Student: An aspartate on this target, a cyanobacterial Hfq-related domain-containing protein, sits cupped in a nanobody loop.

The target is: MATEFDTGLPSTRQLQMLIRDQQTLEIKLLTGDVFSGVIVWQDAQAICLSVDGQTVLTMRAALAYIKITG

The starting nanobody is: EVQVVESGGGLVQPGGSLRLSCAASGFTFSFSRVAVGWYRQAPGNQHERVAIITPSGNTNYPDSVKGRFTISRDNAKNTGYLQMNSLKSEDTAVYYCATRSRVSGDTLKTYWGQGTQVTVSS

Co-folded model of the target and the binder:
């Protein structure tokens, strides 16, 4: 059961740097929906954003891509 | 407790310059871990972010101010700055500094200053 990040993966390391830098991400879901928020944390199943002060928990399996917007 | 205080606002003619300061205190960790943003609000309008500088030094600006405003920081002084050049009447607003930091492993907190008035008028 994966409760820790695999810090050896480039994608995990890049997301952790963006978390540390409080960067804004644009996320596209497989449904085609797009939204933006500040990345707060991640785990094996999810990436958590703050969108206008609201927590939005996005499930990795539902993501199409992540665009770094600053 | 964290406190944020803006200064440097005032009356200036179109084409002029102002430099705003954002003095922060009360963080229990290095200011280098804090994101600093400048926002403005004119009467009847919503808040607009005009600049942000992240902990790593990445900056972002909306098109309305890009090329005219420059955000910077001095982490040793716990201070952020906004250099505003080529000011226009539409830049007239109350300018607010916002500091954002992680207060626990999964929580971000934003601390706002009281605002400083900038008036661009002939």
């Amino acid at each position: 059961m994966a409760t820790e990040f695999d810090t050896g993966l480039p994608s995990t390391r890049q997301l952790q740097m963006l978390i540390r830098d409080q960067q804004t991400l644009e996320i596209k879901l497989l449904t085609g929906d797009v939204f933006s928020g500040v990345i707060v944390w991640q785990d094996a199943q999810a990436i958590c954003l703050s969108v206008d002060g609201q927590t939005v928990l996005t499930m990795r399996a539902a993501l199409a891509y992540i665009k770094i917007t600053g | 407790e964290v406190q944020v205080v803006e200064s440097g606002g005032g009356l200036v003619q179109p084409g002029g310059s102002l430099r705003l300061s954002c003095a922060a205190s009360g963080f229990t960790f290095s200011f280098s871990r804090v994101a600093v943003g400048w926002y403005r609000q004119a009467p009847g309008n919503q808040h607009e972010r005009v600049a942000i500088i992240t902990p790593s030094g990445n900056t972002n600006y909306p098109d309305s101010v890009k090329g005219r405003f420059t955000i910077s920081r001095d982490n040793a002084k716990n201070t952020g700055y906004l250099q505003m050049n080529s000011l226009k009447s539409e830049d007239t607003a109350v300018y607010y500094c916002a500091t954002r930091s992680r207060v626990s492993g999964d929580t971000l907190k934003t601390y706002w200053g009281q605002g400083t008035q900038v008036t661009v008028s002939s």

How do they meet?

Tutor: The binder's CDR2 loop surrounds that residue, target Asp21, while CDR1 and CDR3 meet target Gln22, and CDR3 extends to target Trp41. All structures and binding changes here are computed, not measured. Numbering is sequential along each chain, with no antibody scheme. Each mutant is compared with the baseline, the best design so far.

Student: What do R102P and L108N do?

Tutor: They bring a large predicted loss. In CDR3, Arg102 hydrogen-bonds to the backbone of target Ile19 and Val40, while Leu108 rests against target Gln22, Val38 and Val40. The mutant cannot be placed reliably, but proline lacks arginine's donors, and polar asparagine probably suits those valines poorly.

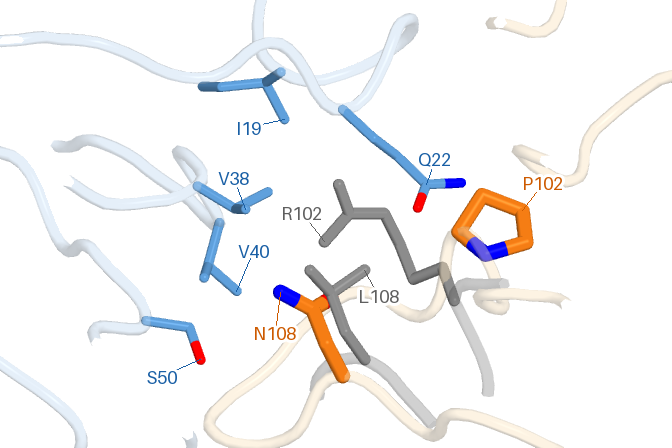
R102P and L108N are overlaid on the baseline pose, with old side chains gray, new ones orange, and target Ile19, Gln22, Val38 and Val40 blue. Throughout, dashed lines are the polar contacts of just the one model drawn; a bond that most other predictions lack is treated as absent in the text.

Student: And V34S with R102L?

Tutor: Computed binding goes down, and the pose is uncertain. Val34 in CDR1 has no stable target contact, so the likelier cause is leucine's inability to replace the arginine's hydrogen bonds, though the edits are not separated.

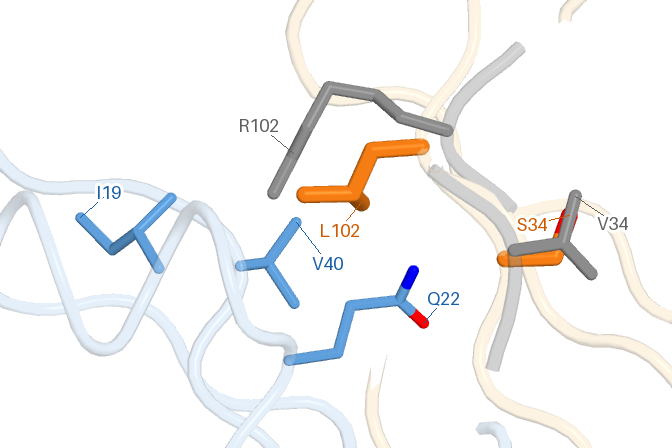
V34S and R102L are overlaid on the baseline pose near target Ile19, Gln22 and Val40.

Student: How about A35R and T54N?

Tutor: Predicted affinity falls sharply. Ala35 in CDR1 grazes target Gln22, and Thr54 in CDR2 both hydrogen-bonds to target Asp21 and packs against it. No dependable arrangement emerges; arginine may crowd the site, and asparagine may misplace the bond.

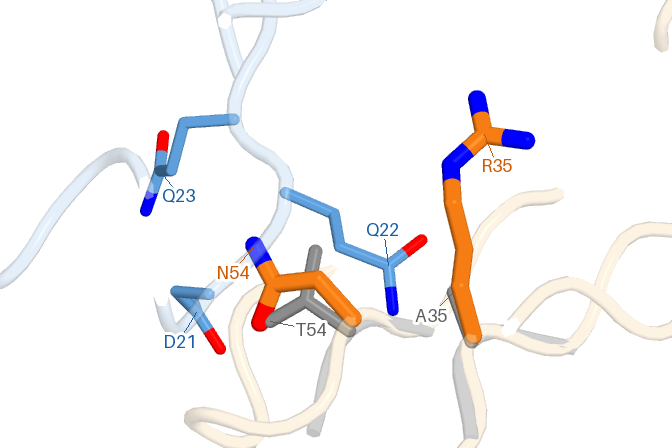
A35R and T54N are superimposed on the baseline pose beside target Asp21, Gln22 and Gln23.

Student: What follows from R100V and R102I?

Tutor: They are predicted to weaken binding greatly. Arg100 in CDR3 bonds to both backbone and side chain of target Gln22 and lies against target Val38. The new geometry is unresolved, but short hydrocarbon side chains cannot reproduce either arginine's polar reach.

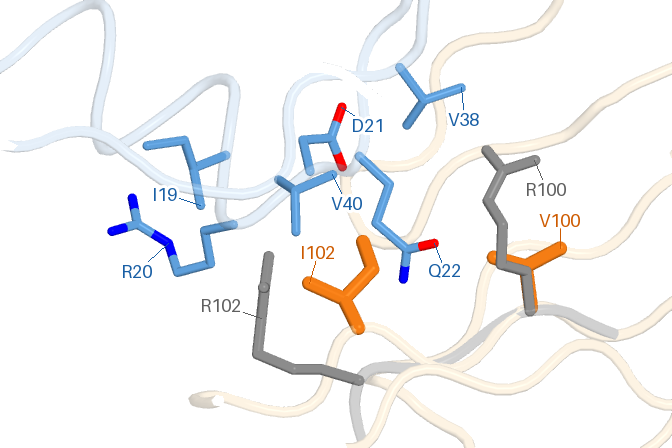
R100V and R102I are overlaid on the baseline pose near target Ile19, Gln22, Val38 and Val40.

Student: What about S56R with L108V?

Tutor: That pair is computed to be strongly unfavorable. Ser56 in CDR2 holds target Asp21 through backbone and side-chain hydrogen bonds. Without a trustworthy pose, the reasons are inferred: arginine may be too long despite its complementary charge, and valine may fall short of the patch leucine covers.

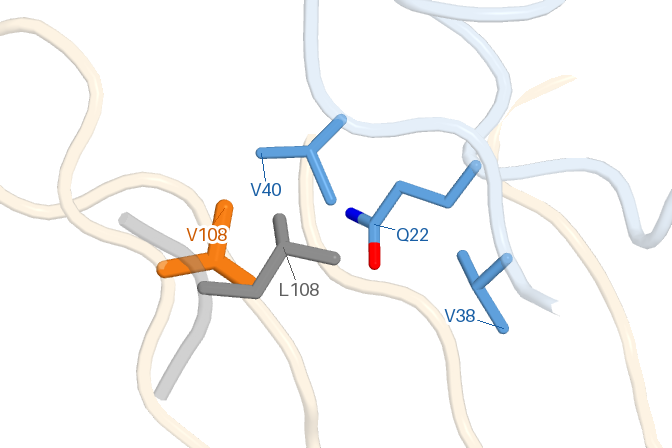
L108V is overlaid on the baseline pose beside target Gln22, Val38 and Val40.

Student: And R33S with R102H?

Tutor: Computed binding goes down steeply, with no settled placement. Arg33 in CDR1 bonds to target Gln22 through its own backbone, which serine could also do. Suspicion therefore leans toward histidine, probably too short to reach the target backbone as Arg102 does.

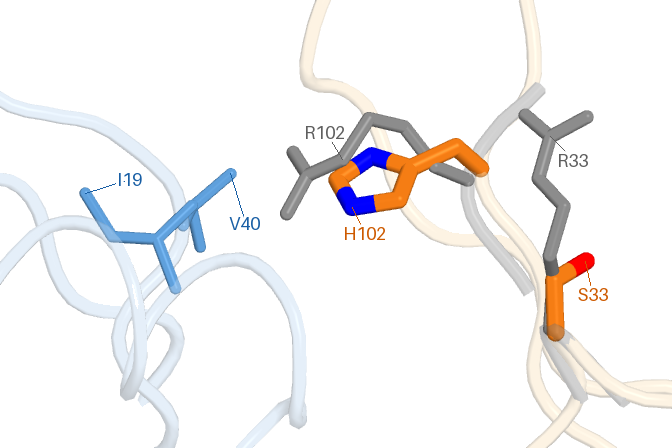
R33S and R102H are superimposed on the baseline pose with target Ile19 and Val40.

Student: How do P55R and R102F fare?

Tutor: The predicted loss is large. Pro55 in CDR2 nestles against target Asp21 and may stiffen its loop, while phenylalanine offers bulk without the hydrogen bonds of binder Arg102. Where the new side chains would sit is unclear.

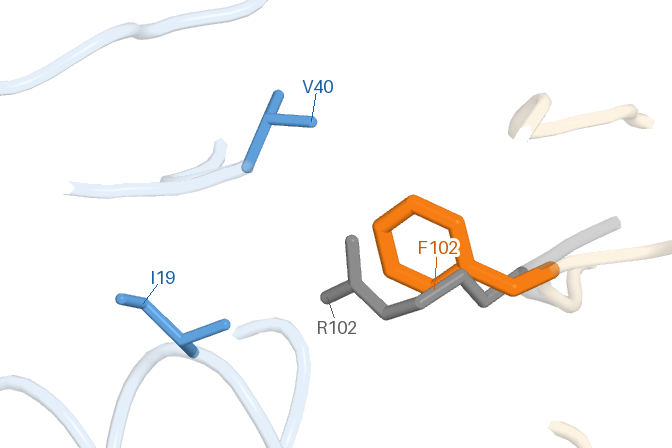
R102F is overlaid on the baseline pose near target Ile19 and Val40.

Student: What happens with A35Q and S56T?

Tutor: Predicted affinity falls a long way, and no reliable pose remains. Threonine keeps serine's hydroxyl but adds a methyl beside target Asp21, and glutamine adds length near target Gln22. Either could overfill a tight space.

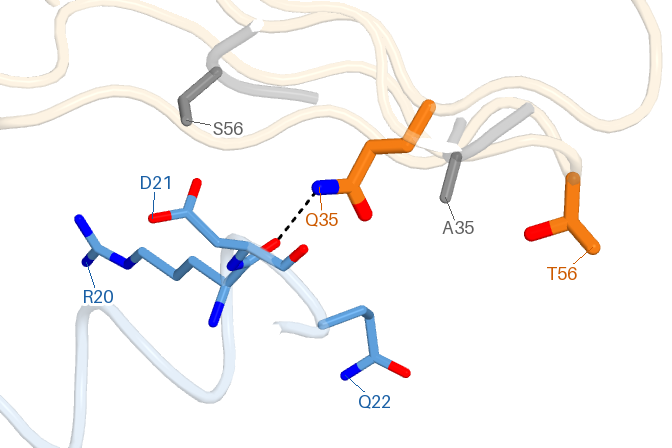
A35Q and S56T are shown with target Arg20, Asp21 and Gln22.

Student: And S101T with R102G?

Tutor: They are computed to be highly unfavorable. Ser101 in CDR3 only brushes target Gln22. Glycine removes the neighboring arginine's side chain and may loosen the loop, although the complex is too uncertain to confirm that.

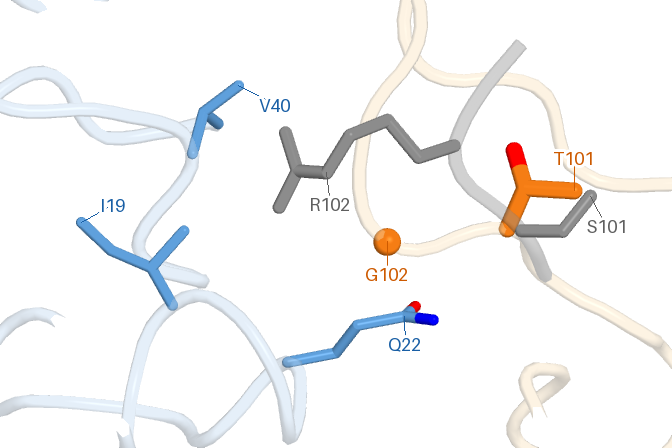
S101T and R102G are overlaid on the baseline pose near target Ile19, Gln22 and Val40.

Student: What do P55G and N60F give?

Tutor: A large predicted loss, without a dependable structure. Asn60 in CDR2 hydrogen-bonds to the backbone of target Thr69, which a phenylalanine side chain cannot do. Glycine also removes the proline ring beside target Asp21, perhaps leaving the loop too flexible.

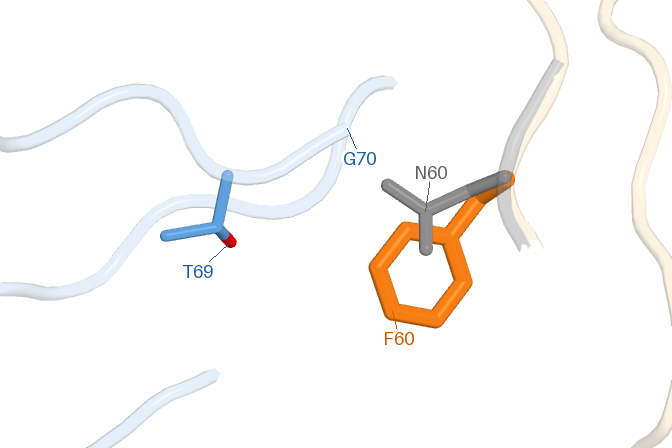
N60F is superimposed on the baseline pose beside target Thr69 and Gly70.

Student: How about V34S with N60Y?

Tutor: Predicted affinity rises sharply, and both edits enter the baseline. Binder Tyr60 trades the bond to target Thr69 for one to target Gln23 and leans on target Gly70, while binder Ser34 just skims target Gln22. Framework Arg49 gains a bond to the backbone of target Gly70, and binder Ala35 and Arg100 now pack against target Gln22, though binder Leu108 leaves target Val38. Tyrosine's ring and hydroxyl plausibly suit this polar edge, but the serine may contribute too.

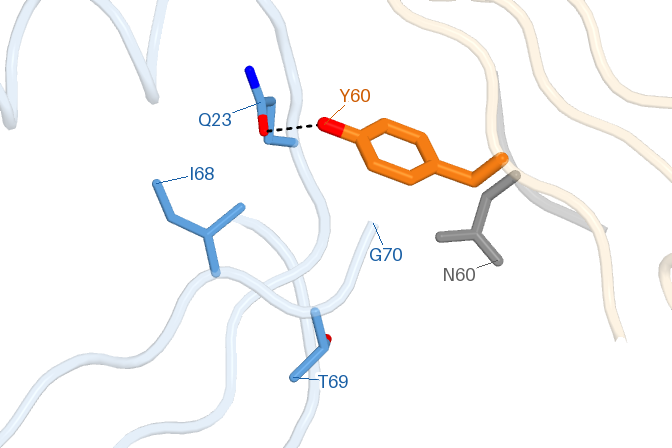
N60Y is shown with target Gln23, Ile68, Thr69 and Gly70.

Student: What about G105P and D106Y?

Tutor: They give a predicted gain and are both carried forward. In CDR3, Pro105 touches target Val40 and Trp41 only lightly, as glycine does, and Tyr106 takes over aspartate's packing against that tryptophan. The partners are unchanged, but an aromatic ring probably suits the indole better than a carboxylate, and proline may steady the loop.

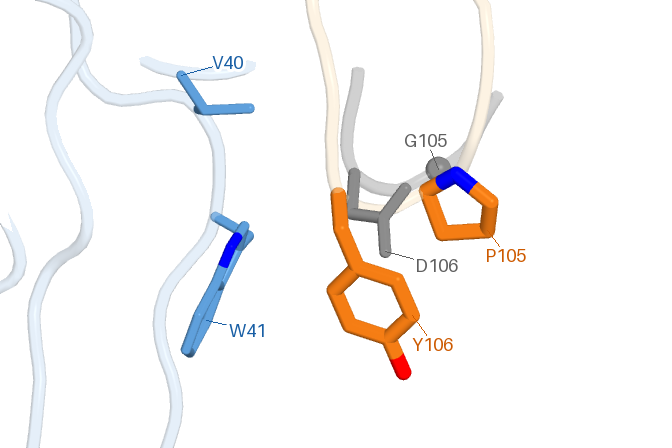
G105P and D106Y are shown beside target Val40 and Trp41.

Student: And T54R with L108V?

Tutor: Computed binding goes down heavily. Binder Arg54 bonds to target Gln23 and the backbone of target Asp21, Gln22 and Gly70, and binder Arg100 and Arg102 gain contacts too. Yet the aspartate's side chain loses its bonds from binder positions 54 and 58, binder Tyr60 releases target Gln23, and binder Ala35 stops packing against target Gln22. Binder Val108 swaps leucine's packing for a backbone bond to target Ser50. The new contacts apparently cannot repay the disrupted ones.

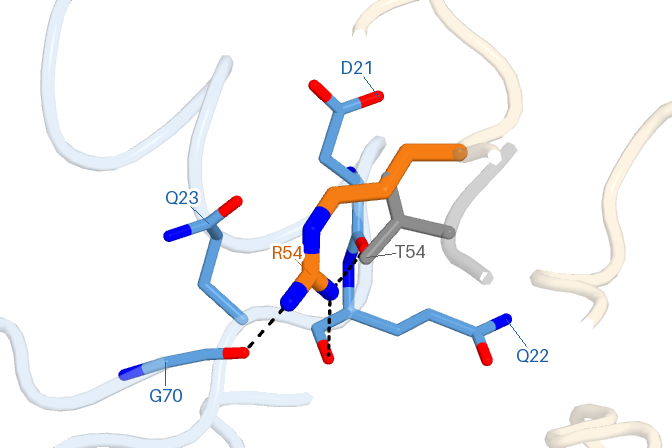
T54R is shown with target Asp21, Gln22, Gln23 and Gly70.

Student: What comes of Y60S and P105F?

Tutor: They are predicted to weaken binding. Binder Phe105 now packs against target Trp41, but binder Ser60 keeps none of tyrosine's contacts, and the bond from framework Arg49 to target Gly70 disappears. Those losses seem to outweigh any benefit from the new ring.

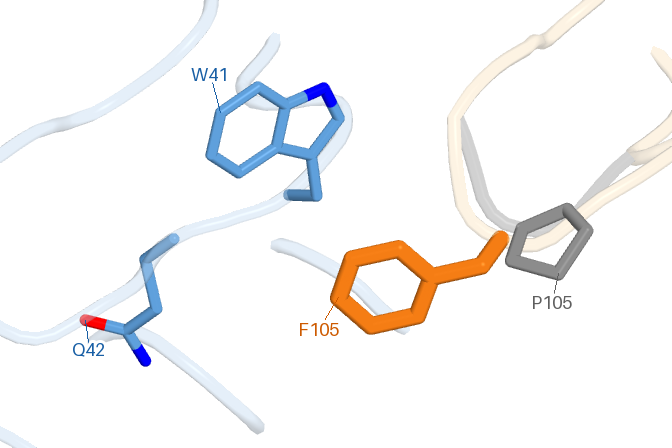
P105F is shown beside target Trp41 and Gln42.

Student: How do P55N and Y60Q do?

Tutor: The predicted loss is large, and the binder's placement becomes doubtful. Flexible amides replace the proline against target Asp21 and the tyrosine against target Gly70, suggesting that hydrogen-bonding ability cannot stand in for shape at one or both positions.

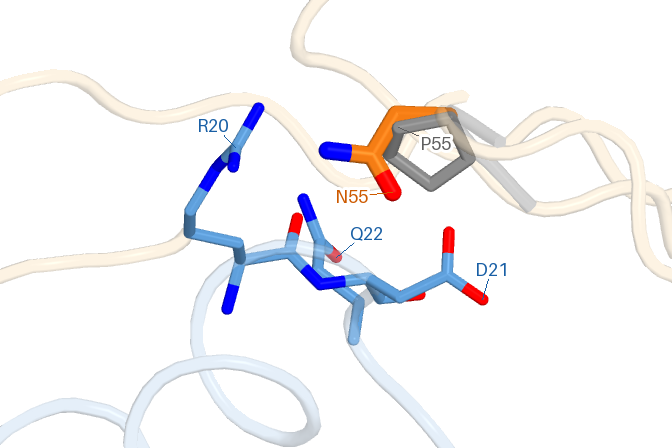
P55N is overlaid on the baseline pose near target Arg20, Asp21 and Gln22.

Student: And R33I with A35M?

Tutor: Predicted affinity falls. Binder Ile33 keeps the backbone bond to target Gln22, and binder Met35 packs there as alanine does, so local contacts do not explain it. Framework Arg49 loses its bond to target Gly70, perhaps reflecting a small shift.

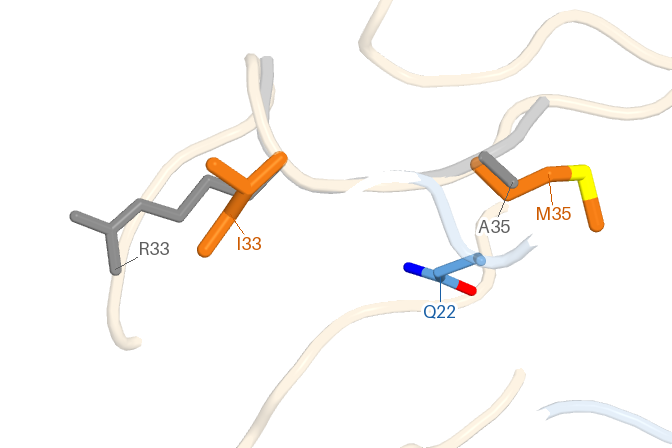
R33I and A35M are shown with target Gln22.

Student: What about T54V and R100G?

Tutor: They are computed to be very unfavorable, leaving no credible pose. Valine mimics threonine's shape without the hydroxyl for target Asp21, and glycine removes the side chain that grips target Gln22. Either could account for it.

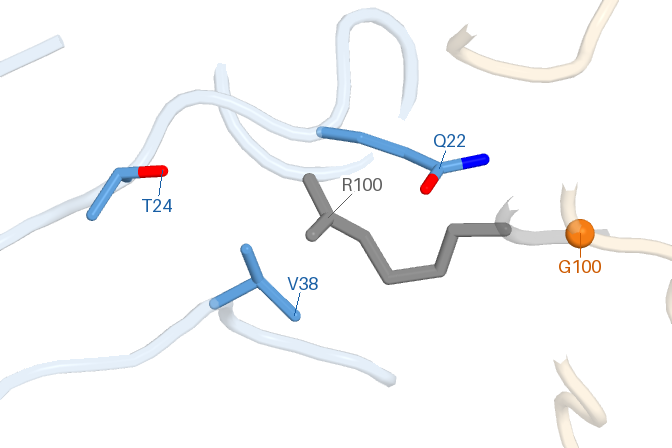
R100G is overlaid on the baseline pose near target Gln22, Thr24 and Val38.

Student: Which design is best overall?

Tutor: The one carrying V34S, N60Y, G105P and D106Y, a large predicted gain over the start with a confidently modelled interface.

Its sequence is: EVQVVESGGGLVQPGGSLRLSCAASGFTFSFSRSAVGWYRQAPGNQHERVAIITPSGNTYYPDSVKGRFTISRDNAKNTGYLQMNSLKSEDTAVYYCATRSRVSPYTLKTYWGQGTQVTVSS

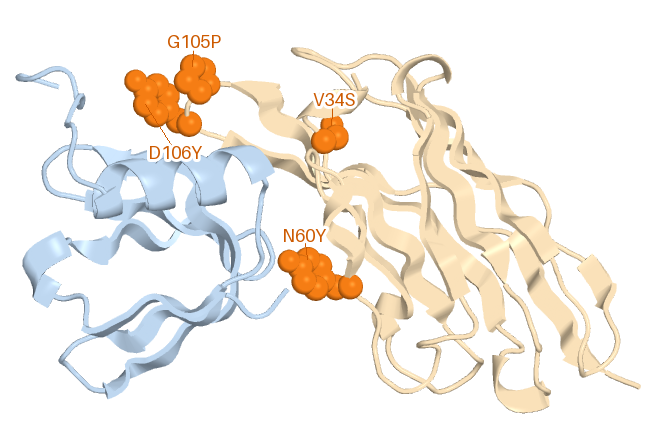
The final complex shows the target pale blue, the binder pale orange, and side chains differing from the start as orange spheres.

Student: So what does this target want from a binder?

Tutor: The predictions favor compact hydrogen-bond donors around target Asp21, namely binder Thr54, Ser56 and Asn58, with Pro55 packing alongside. They favor long donors in CDR3, Arg100 for target Gln22 and Arg102 for the backbone of target Val40, supported by the binder's small Ala35 and hydrophobic Leu108. At the edges, they favor binder Tyr60 against target Gln23 and Gly70, and binder Tyr106 against target Trp41, accompanied by binder Ser34 and Pro105. They disfavor crowding the aspartate, enlarging binder position 35, shortening the leucine, or replacing either CDR3 arginine. Because every mutant pairs its edits, each single-position preference remains an inference.